Side-chain preferences of a minibinder against a Replication protein O domain

The target site mixes basic side chains, exposed aromatic rings and open stretches of loop backbone, so a binder must answer charge, cover nonpolar surface and satisfy hydrogen bonds all at once. The site belongs to a Flavobacteriales protein containing a bacteriophage lambda Replication protein O N-terminal domain, and the binder is a 76-residue miniprotein. All structures here are modeled, and every verdict on binding is a prediction from those models, not a measurement.

Target sequence: MYILRSTQLPNEIIDIHLPYLNQAQLKVLLVVIRQVLGWIDPKTKKRKRKDWISISFFHRKTGLTHKSISLAISELIRREIIVAMDYNERLLKTPEDRRGKKRIYYSYAPYFYSLKQKTCVDMLVDLFTYSPNTKRTHTKNNDVRKKVNTTNPPRPISDMERYRQIIQSQSNNSSSS

Starting design: QFDIDNLEFGSEDFHDFLKDRGHVSYGYDEDDDEYAYAVFEEDVADELDDRFKRRFPNQERYRDDYGRYIYIFYDN

In silico complex, binder last:
Amino acid sequence: MYILRSTQLPNEIIDIHLPYLNQAQLKVLLVVIRQVLGWIDPKTKKRKRKDWISISFFHRKTGLTHKSISLAISELIRREIIVAMDYNERLLKTPEDRRGKKRIYYSYAPYFYSLKQKTCVDMLVDLFTYSPNTKRTHTKNNDVRKKVNTTNPPRPISDMERYRQIIQSQSNNSSSS
Amino acid sequence: QFDIDNLEFGSEDFHDFLKDRGHVSYGYDEDDDEYAYAVFEEDVADELDDRFKRRFPNQERYRDDYGRYIYIFYDN
């Protein structure tokens, strides 16, 4: 029998993070996973990108005090295991960024950044697949080169990017028959 | 337990009421007006539907592919 009404947990939480998460951090992380990866958006038929989660909701789900929840959220954000943002997906990286915000949205960082990477690539592909230039020989080669150069993110590798590499390794090791 | 008849659209209490009972998310329509959509099991929807209609008269109700009910609430 399949497990009905379940939420998939990314393997790296168990395989990599678990020894370095305290009780509060693990509980808060599980709530974020349940609220983001555990729901299908009925409009898009895809998992949610982010979810608005109040401190009171964290408290009811975890049994932790508001202070313990706030400290756990701050540490998970600092380690880039989760991300916090506003509705427009502007990141709220520090406690000052989050202070006074009415709605704080959370996501699992490896998942969220994988979505942003797809969107960026899709936009650049669309730009390069439409070219009004009619001169063929050298212009065609230039279009191919621009397409090859579309993925040039200038930032240092984050924890999210490391986890993406690990996830890809685990996917290549999928079960055999 | 929250009183649906007095919940302000988009407040934390409104959000937590829906979230405690199902799924809730938010969006903006073509006129930049905010809406909330919520997904509930049939028993939750049947219990609360008349109160939802009274509090949010412009709300819409649909059935999803899994036998759940989708509500779209508008601020009015």

The binder presents its first helix, the loop before it and its first two strands. Its Asp16 and Asp20 form salt bridges with target Arg60, while its His15 and Tyr26 lie against target Trp52. Each candidate is built on and compared with the working design, meaning the best so far, which is initially the starting design.

The edit H15F gives a predicted loss. In the first helix, binder His15 both rests against target Trp52 and hydrogen-bonds to its backbone. Phenylalanine keeps a ring but cannot make that bond, which may be why the candidate has no reliably modeled placement.

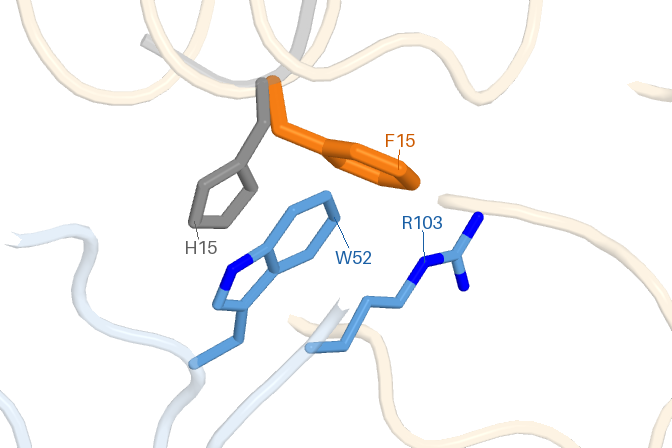
H15F near target Trp52 and Arg103, with the old side chain in gray, the new one in orange and target residues in blue. These views use one predicted model apiece and draw its polar contacts as dashes; only those that persist from model to model count as bonds in the text.

With G10Y, the candidate scores below the working design. Binder Gly10 sits in a loop and hydrogen-bonds through its backbone to target Arg103. The tyrosine version cannot be positioned with confidence, so crowding or a strained loop is only a possible explanation.

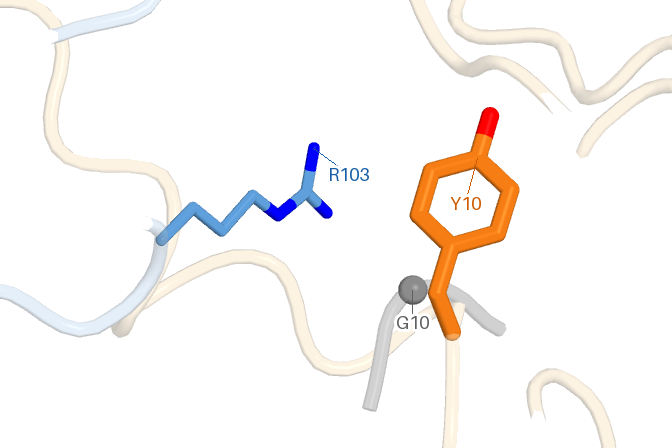
G10Y beside target Arg103.

K19H produces a predicted gain and enters the working design. On the first helix, binder Lys19 contacts target Gln35 and Phe57 and forms a salt bridge with Asp51, but also lies near the like-charged Lys48. His19 hydrogen-bonds to Gln35 and Asp51 and touches both Ile53 and Phe57. A mostly neutral ring plausibly relieves the repulsion while serving polar and nonpolar neighbors alike. The binder repositions, and its Val39 leaves target Pro42.

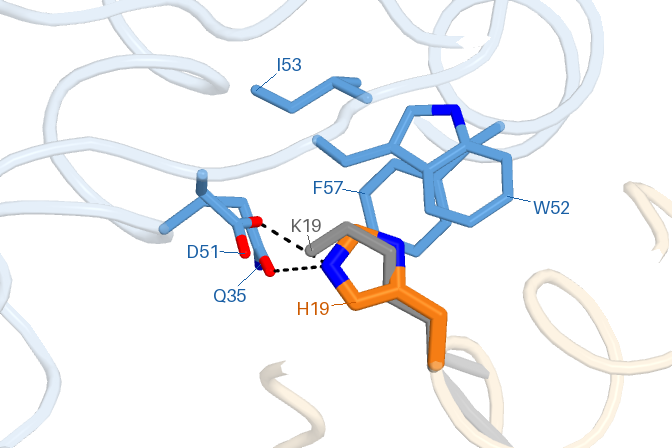
K19H among target Gln35, Asp51, Trp52, Ile53 and Phe57.

The predicted effect of G10V+E12A+Y28M is strongly negative. The original residues meet target Arg103, Ser54 and Tyr87, respectively, from the loop, first helix and first strand. No dependable complex emerges, and the loss cannot be assigned to one edit, although valine at position 10 is a suspect given the tyrosine result.

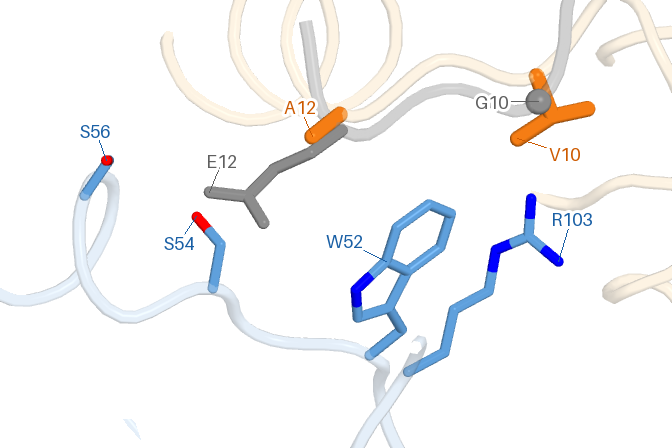
G10V+E12A near target Trp52, Ser54, Ser56 and Arg103.

E12K is expected to make a much weaker binder. Binder Glu12 lies against target Ser54, whereas lysine hydrogen-bonds to Ser56 in a displaced complex. The new bond evidently does not compensate, perhaps because the edit brings positive charge to an already basic surface.

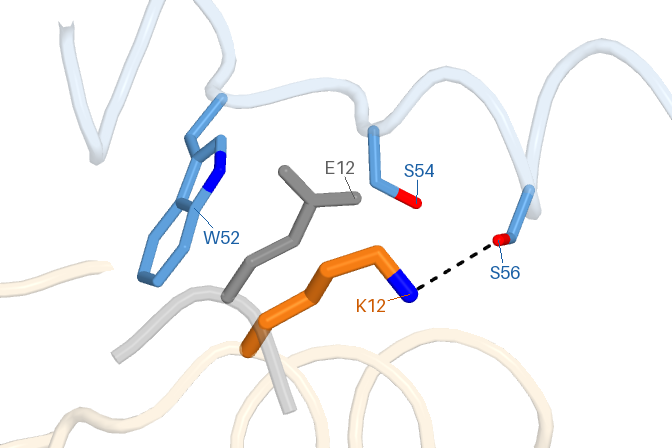
E12K with target Trp52, Ser54 and Ser56.

E12D brings a predicted loss. The shorter acid gives up target Ser54 and only grazes Trp52 and Lys102, although binder Ile70 picks up a contact with target Tyr163. Together with the lysine result, this suggests that both reach and charge matter at position 12.

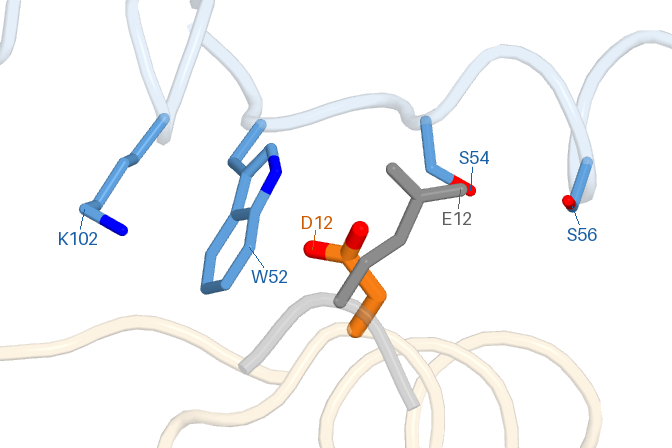
E12D with target Trp52, Ser54, Ser56 and Lys102.

Y37N scores above the working design and is carried forward. By this stage, Tyr37 on the binder's second strand leans on target Pro42 and Tyr163. Asparagine gives up Pro42 but stays against Tyr163 and adds a hydrogen bond to it. The binder settles differently, with its Glu30 bonding to the backbone of target Asp159 and Met160 and its Val39 returning to Pro42. The benefit may come as much from this rearrangement as from the amide itself.

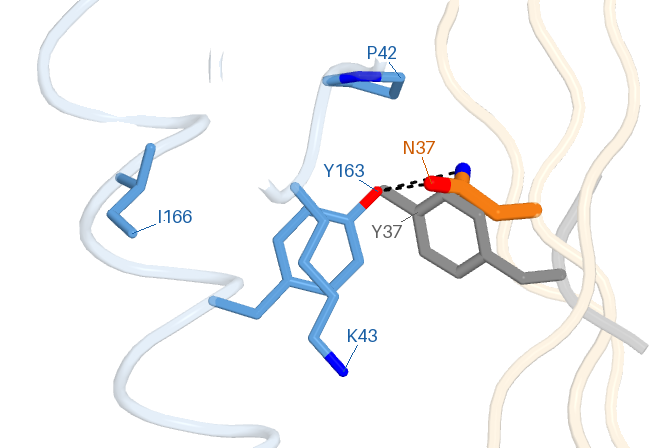
Y37N near target Pro42, Lys43, Tyr163 and Ile166.

For Y74W, the predicted loss is large. Binder Tyr74, on the fourth strand, touches target Met160 and hydrogen-bonds to Arg164. Tryptophan keeps only the Met160 contact. As the binder moves, its Glu41 reaches target Arg5 but its Glu30 loses the bonds to the target backbone. The missing hydroxyl and the bulkier ring may both contribute.

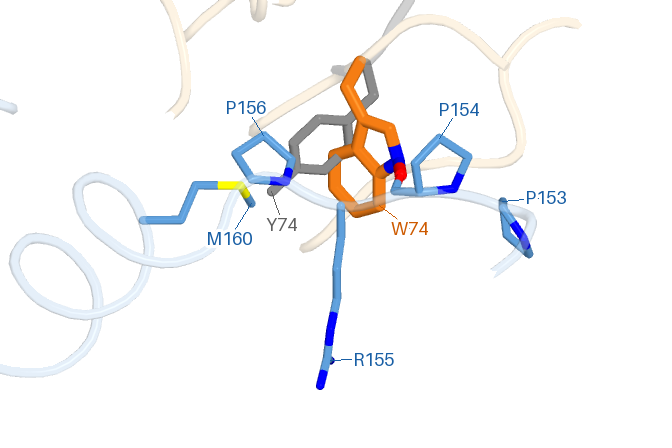
Y74W beside target Pro153, Pro154, Arg155, Pro156 and Met160.

Y35I scores far below the working design. From the second strand, binder Tyr35 hydrogen-bonds to target Lys43 and rests on Met160, while isoleucine holds no consistent contact. The hydrogen bonds from binder Glu30 and Asn37 also disappear, suggesting that the long aromatic side chain helps seat this whole region.

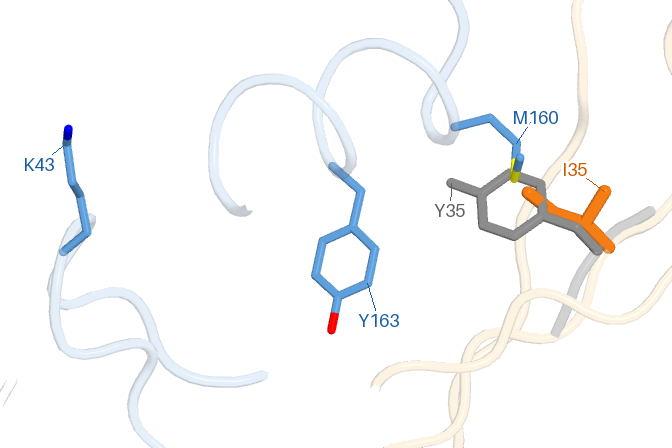
Y35I with target Lys43, Met160 and Tyr163.

G10A has a strongly negative predicted effect. Adding just a methyl group where the binder backbone meets target Arg103 leaves the docking uncertain. Since alanine and tyrosine both lose, the loop probably needs the close approach or the backbone angles that glycine allows.

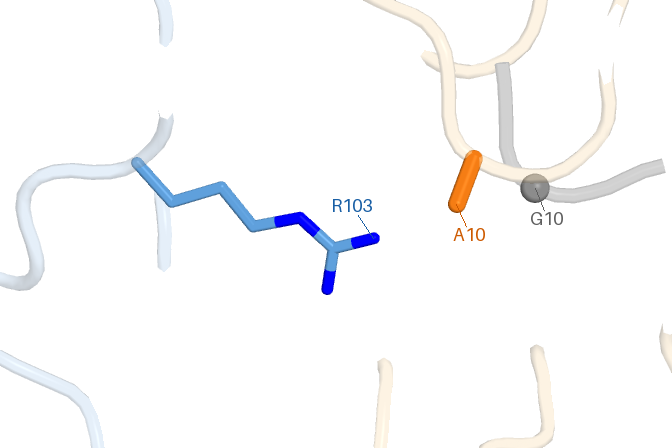
G10A beside target Arg103.

A large predicted loss follows I70T. Binder Ile70, on the fourth strand, makes nonpolar contact with target Pro42 and Ile167, and the smaller, more polar threonine engages neither steadily. Binder Glu30 loses its backbone bonds and Tyr74 leaves target Met160, consistent with Ile70 acting as a hydrophobic support for the area.

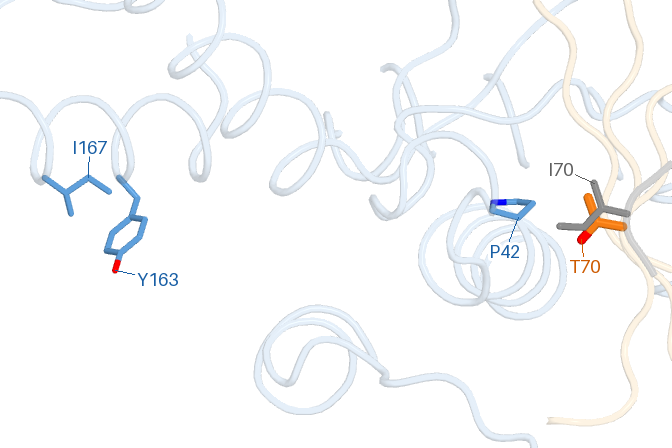
I70T near target Pro42, Tyr163 and Ile167.

The E34Q candidate is expected to bind much more weakly. Binder Glu34, on the second strand, forms a salt bridge with target Arg103, which glutamine reduces to a neutral hydrogen bond. Binder Glu30 also loses its bond to target Asp159. Because glutamate and glutamine are nearly the same shape, charge is the likely difference.

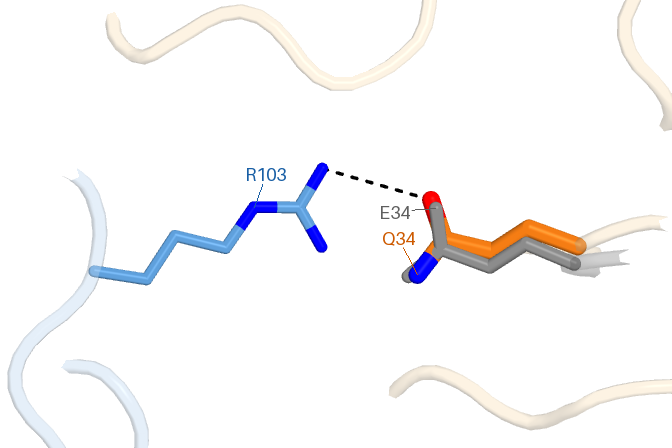
E34Q opposite target Arg103.

H23F also carries a large predicted loss. Binder His23, on the first strand, lies against target Trp39 and Lys48. With phenylalanine the model finds no trustworthy arrangement, so contacts cannot explain the result, though a larger, wholly nonpolar ring may suit this partly polar spot poorly.

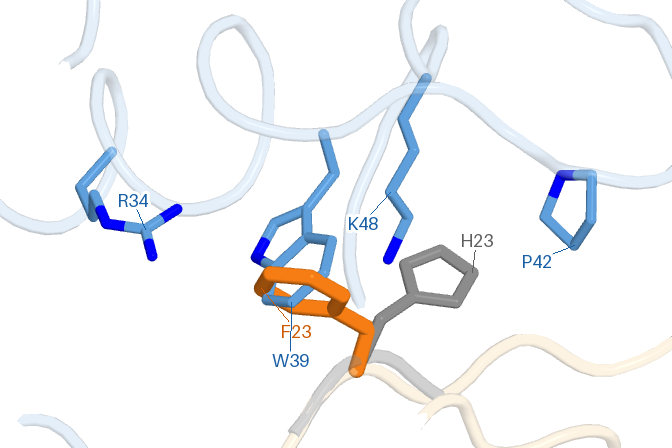
H23F among target Arg34, Trp39, Pro42 and Lys48.

The predicted effect of E30Y is negative. From a binder loop, Glu30 touches target Ser158 and hydrogen-bonds to the backbone of Asp159 and Met160, a role well suited to a carboxylate. Tyrosine finds no lasting partner. The binder is displaced, its Asn37 loses the bond to target Tyr163, and its Tyr62 and Ile70 part from target Gln168 and Ile167.

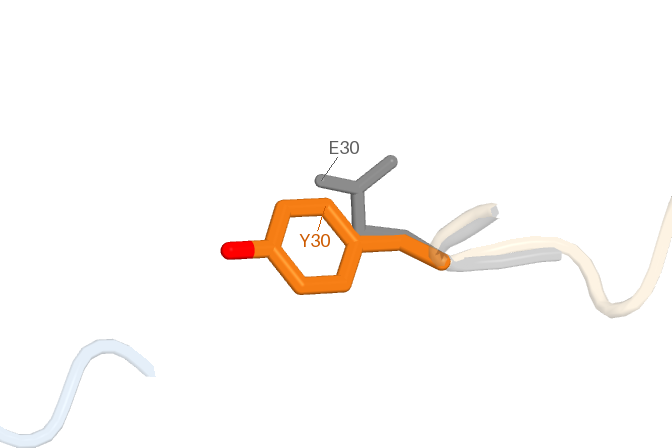
E30Y, with no target residue near enough to be drawn.

Combining E12D+N37F+E60R yields a large predicted loss. The edits replace the binder's contact with target Ser54, its hydrogen bond to Tyr163 and the salt bridge from third-strand Glu60 to Arg164. The resulting complex is too uncertain to interpret. E12D is unfavorable alone and an arginine facing Arg164 could be repelled, but the shares cannot be separated.

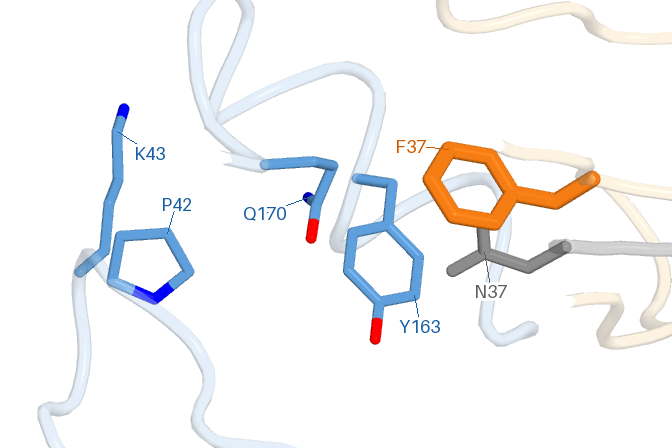
N37F near target Pro42, Lys43, Tyr163 and Gln170.

Y35F scores below the working design. The ring still meets target Met160 and now Asp159, but without the hydroxyl it cannot bond to Lys43. In the altered complex, binder Glu30 loses its backbone bonds and approaches the like-charged target Glu161, and binder Glu60 no longer lies against Arg164. The loss is milder than with isoleucine, suggesting that ring and hydroxyl each contribute.

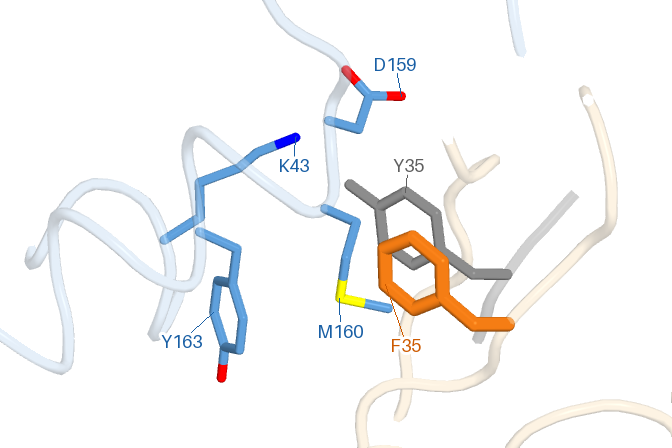
Y35F with target Lys43, Asp159, Met160 and Tyr163.

Y28P+E60D+Y66H is expected to be a far weaker binder. Position 28 exchanges target Tyr87 for Ser174, the shortened acid at 60 loses Arg164, and loop position 66 has no stable contact before or after. The binder reorients, gaining a salt bridge from its Asp33 to target Arg103 but losing contacts through His19 and Glu30. Proline may disturb the first strand, although no edit is tested alone.

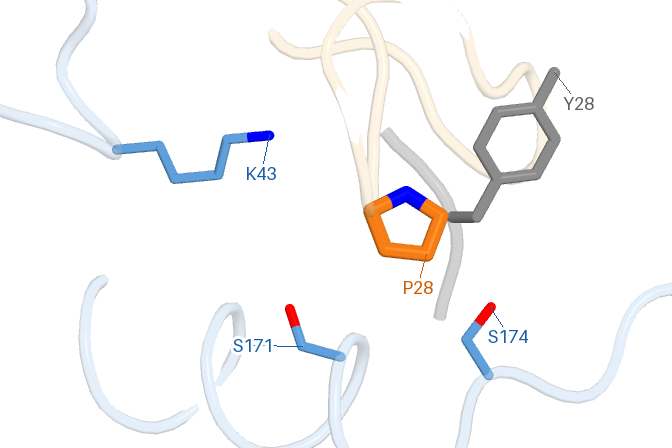
Y28P with target Lys43, Ser171 and Ser174.

Q1D+H23Q+N37Y gives a predicted gain and becomes the working design. Binder position 1 makes no persistent contact with either side chain. Gln23 stays against target Trp39, leaves Lys48 and hydrogen-bonds to the backbone of Ile40. The restored Tyr37 trades Tyr163 for a hydrogen bond to Asp41 and contact with Asp41, Pro42 and Lys43. With the accompanying movement, binder Ser25 bonds to target Lys48 and the Tyr26 backbone to Tyr87, while Glu30 loses its backbone bonds and Glu60 no longer lies against Arg164. No single edit can take the credit, but the reversal at 37 suggests that its preferred residue depends on how the binder sits.

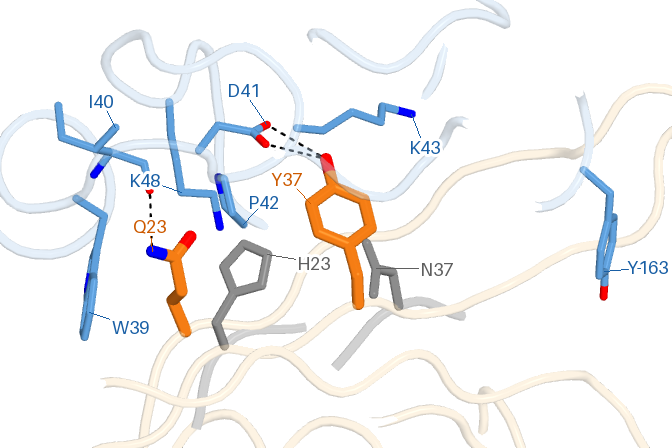
H23Q+N37Y near target Trp39, Ile40, Asp41, Pro42, Lys43, Lys48 and Tyr163.

That candidate is the best overall. It differs from the start by Q1D+K19H+H23Q, has a confidently modeled interface and is expected to be a much stronger binder than the starting design.

Final design: DFDIDNLEFGSEDFHDFLHDRGQVSYGYDEDDDEYAYAVFEEDVADELDDRFKRRFPNQERYRDDYGRYIYIFYDN

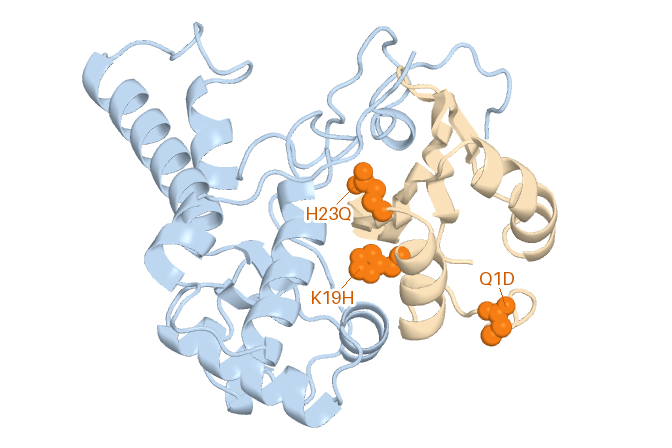
The final complex, with the target in pale blue, the binder in pale orange and side chains that differ from the start as orange spheres.

The predictions favor a binder that meets this target's basic residues with acids. Binder Glu34 pairs with target Arg103, where a neutral amide does much worse. Asp16 and Asp20 pair with target Arg60, Glu41 with Arg5 and Asp65 with Lys45, though these pairs are untested by edits. Position 12 favors full-length glutamate beside target Ser54, and position 10 favors glycine for its backbone approach to Arg103.

Elsewhere, the models prefer side chains that combine surface contact with hydrogen bonding: His15 at target Trp52, His19 between Gln35, Asp51, Ile53 and Phe57, and Tyr35 at Lys43. Gln23 and Tyr37 do the same along the target loop from Trp39 to Lys43, although they are supported as part of a combination and asparagine is preferred at 37 in an earlier setting. Nonpolar Ile70 and Val39 cover target Pro42, while Tyr26 and Tyr28 lie against Trp52 and Tyr87. Binder Glu30 and Tyr74 are favored over their bulkier replacements in the earlier arrangement, but neither is among the final contacts.

The predictions argue against any side chain at binder position 10, lysine at 12 or 19, a shortened acid at 12, a neutral residue at 34 and a small polar one at 70. They also consistently disfavor phenylalanine in place of the hydrogen-bonding rings at 15, 23 and 35.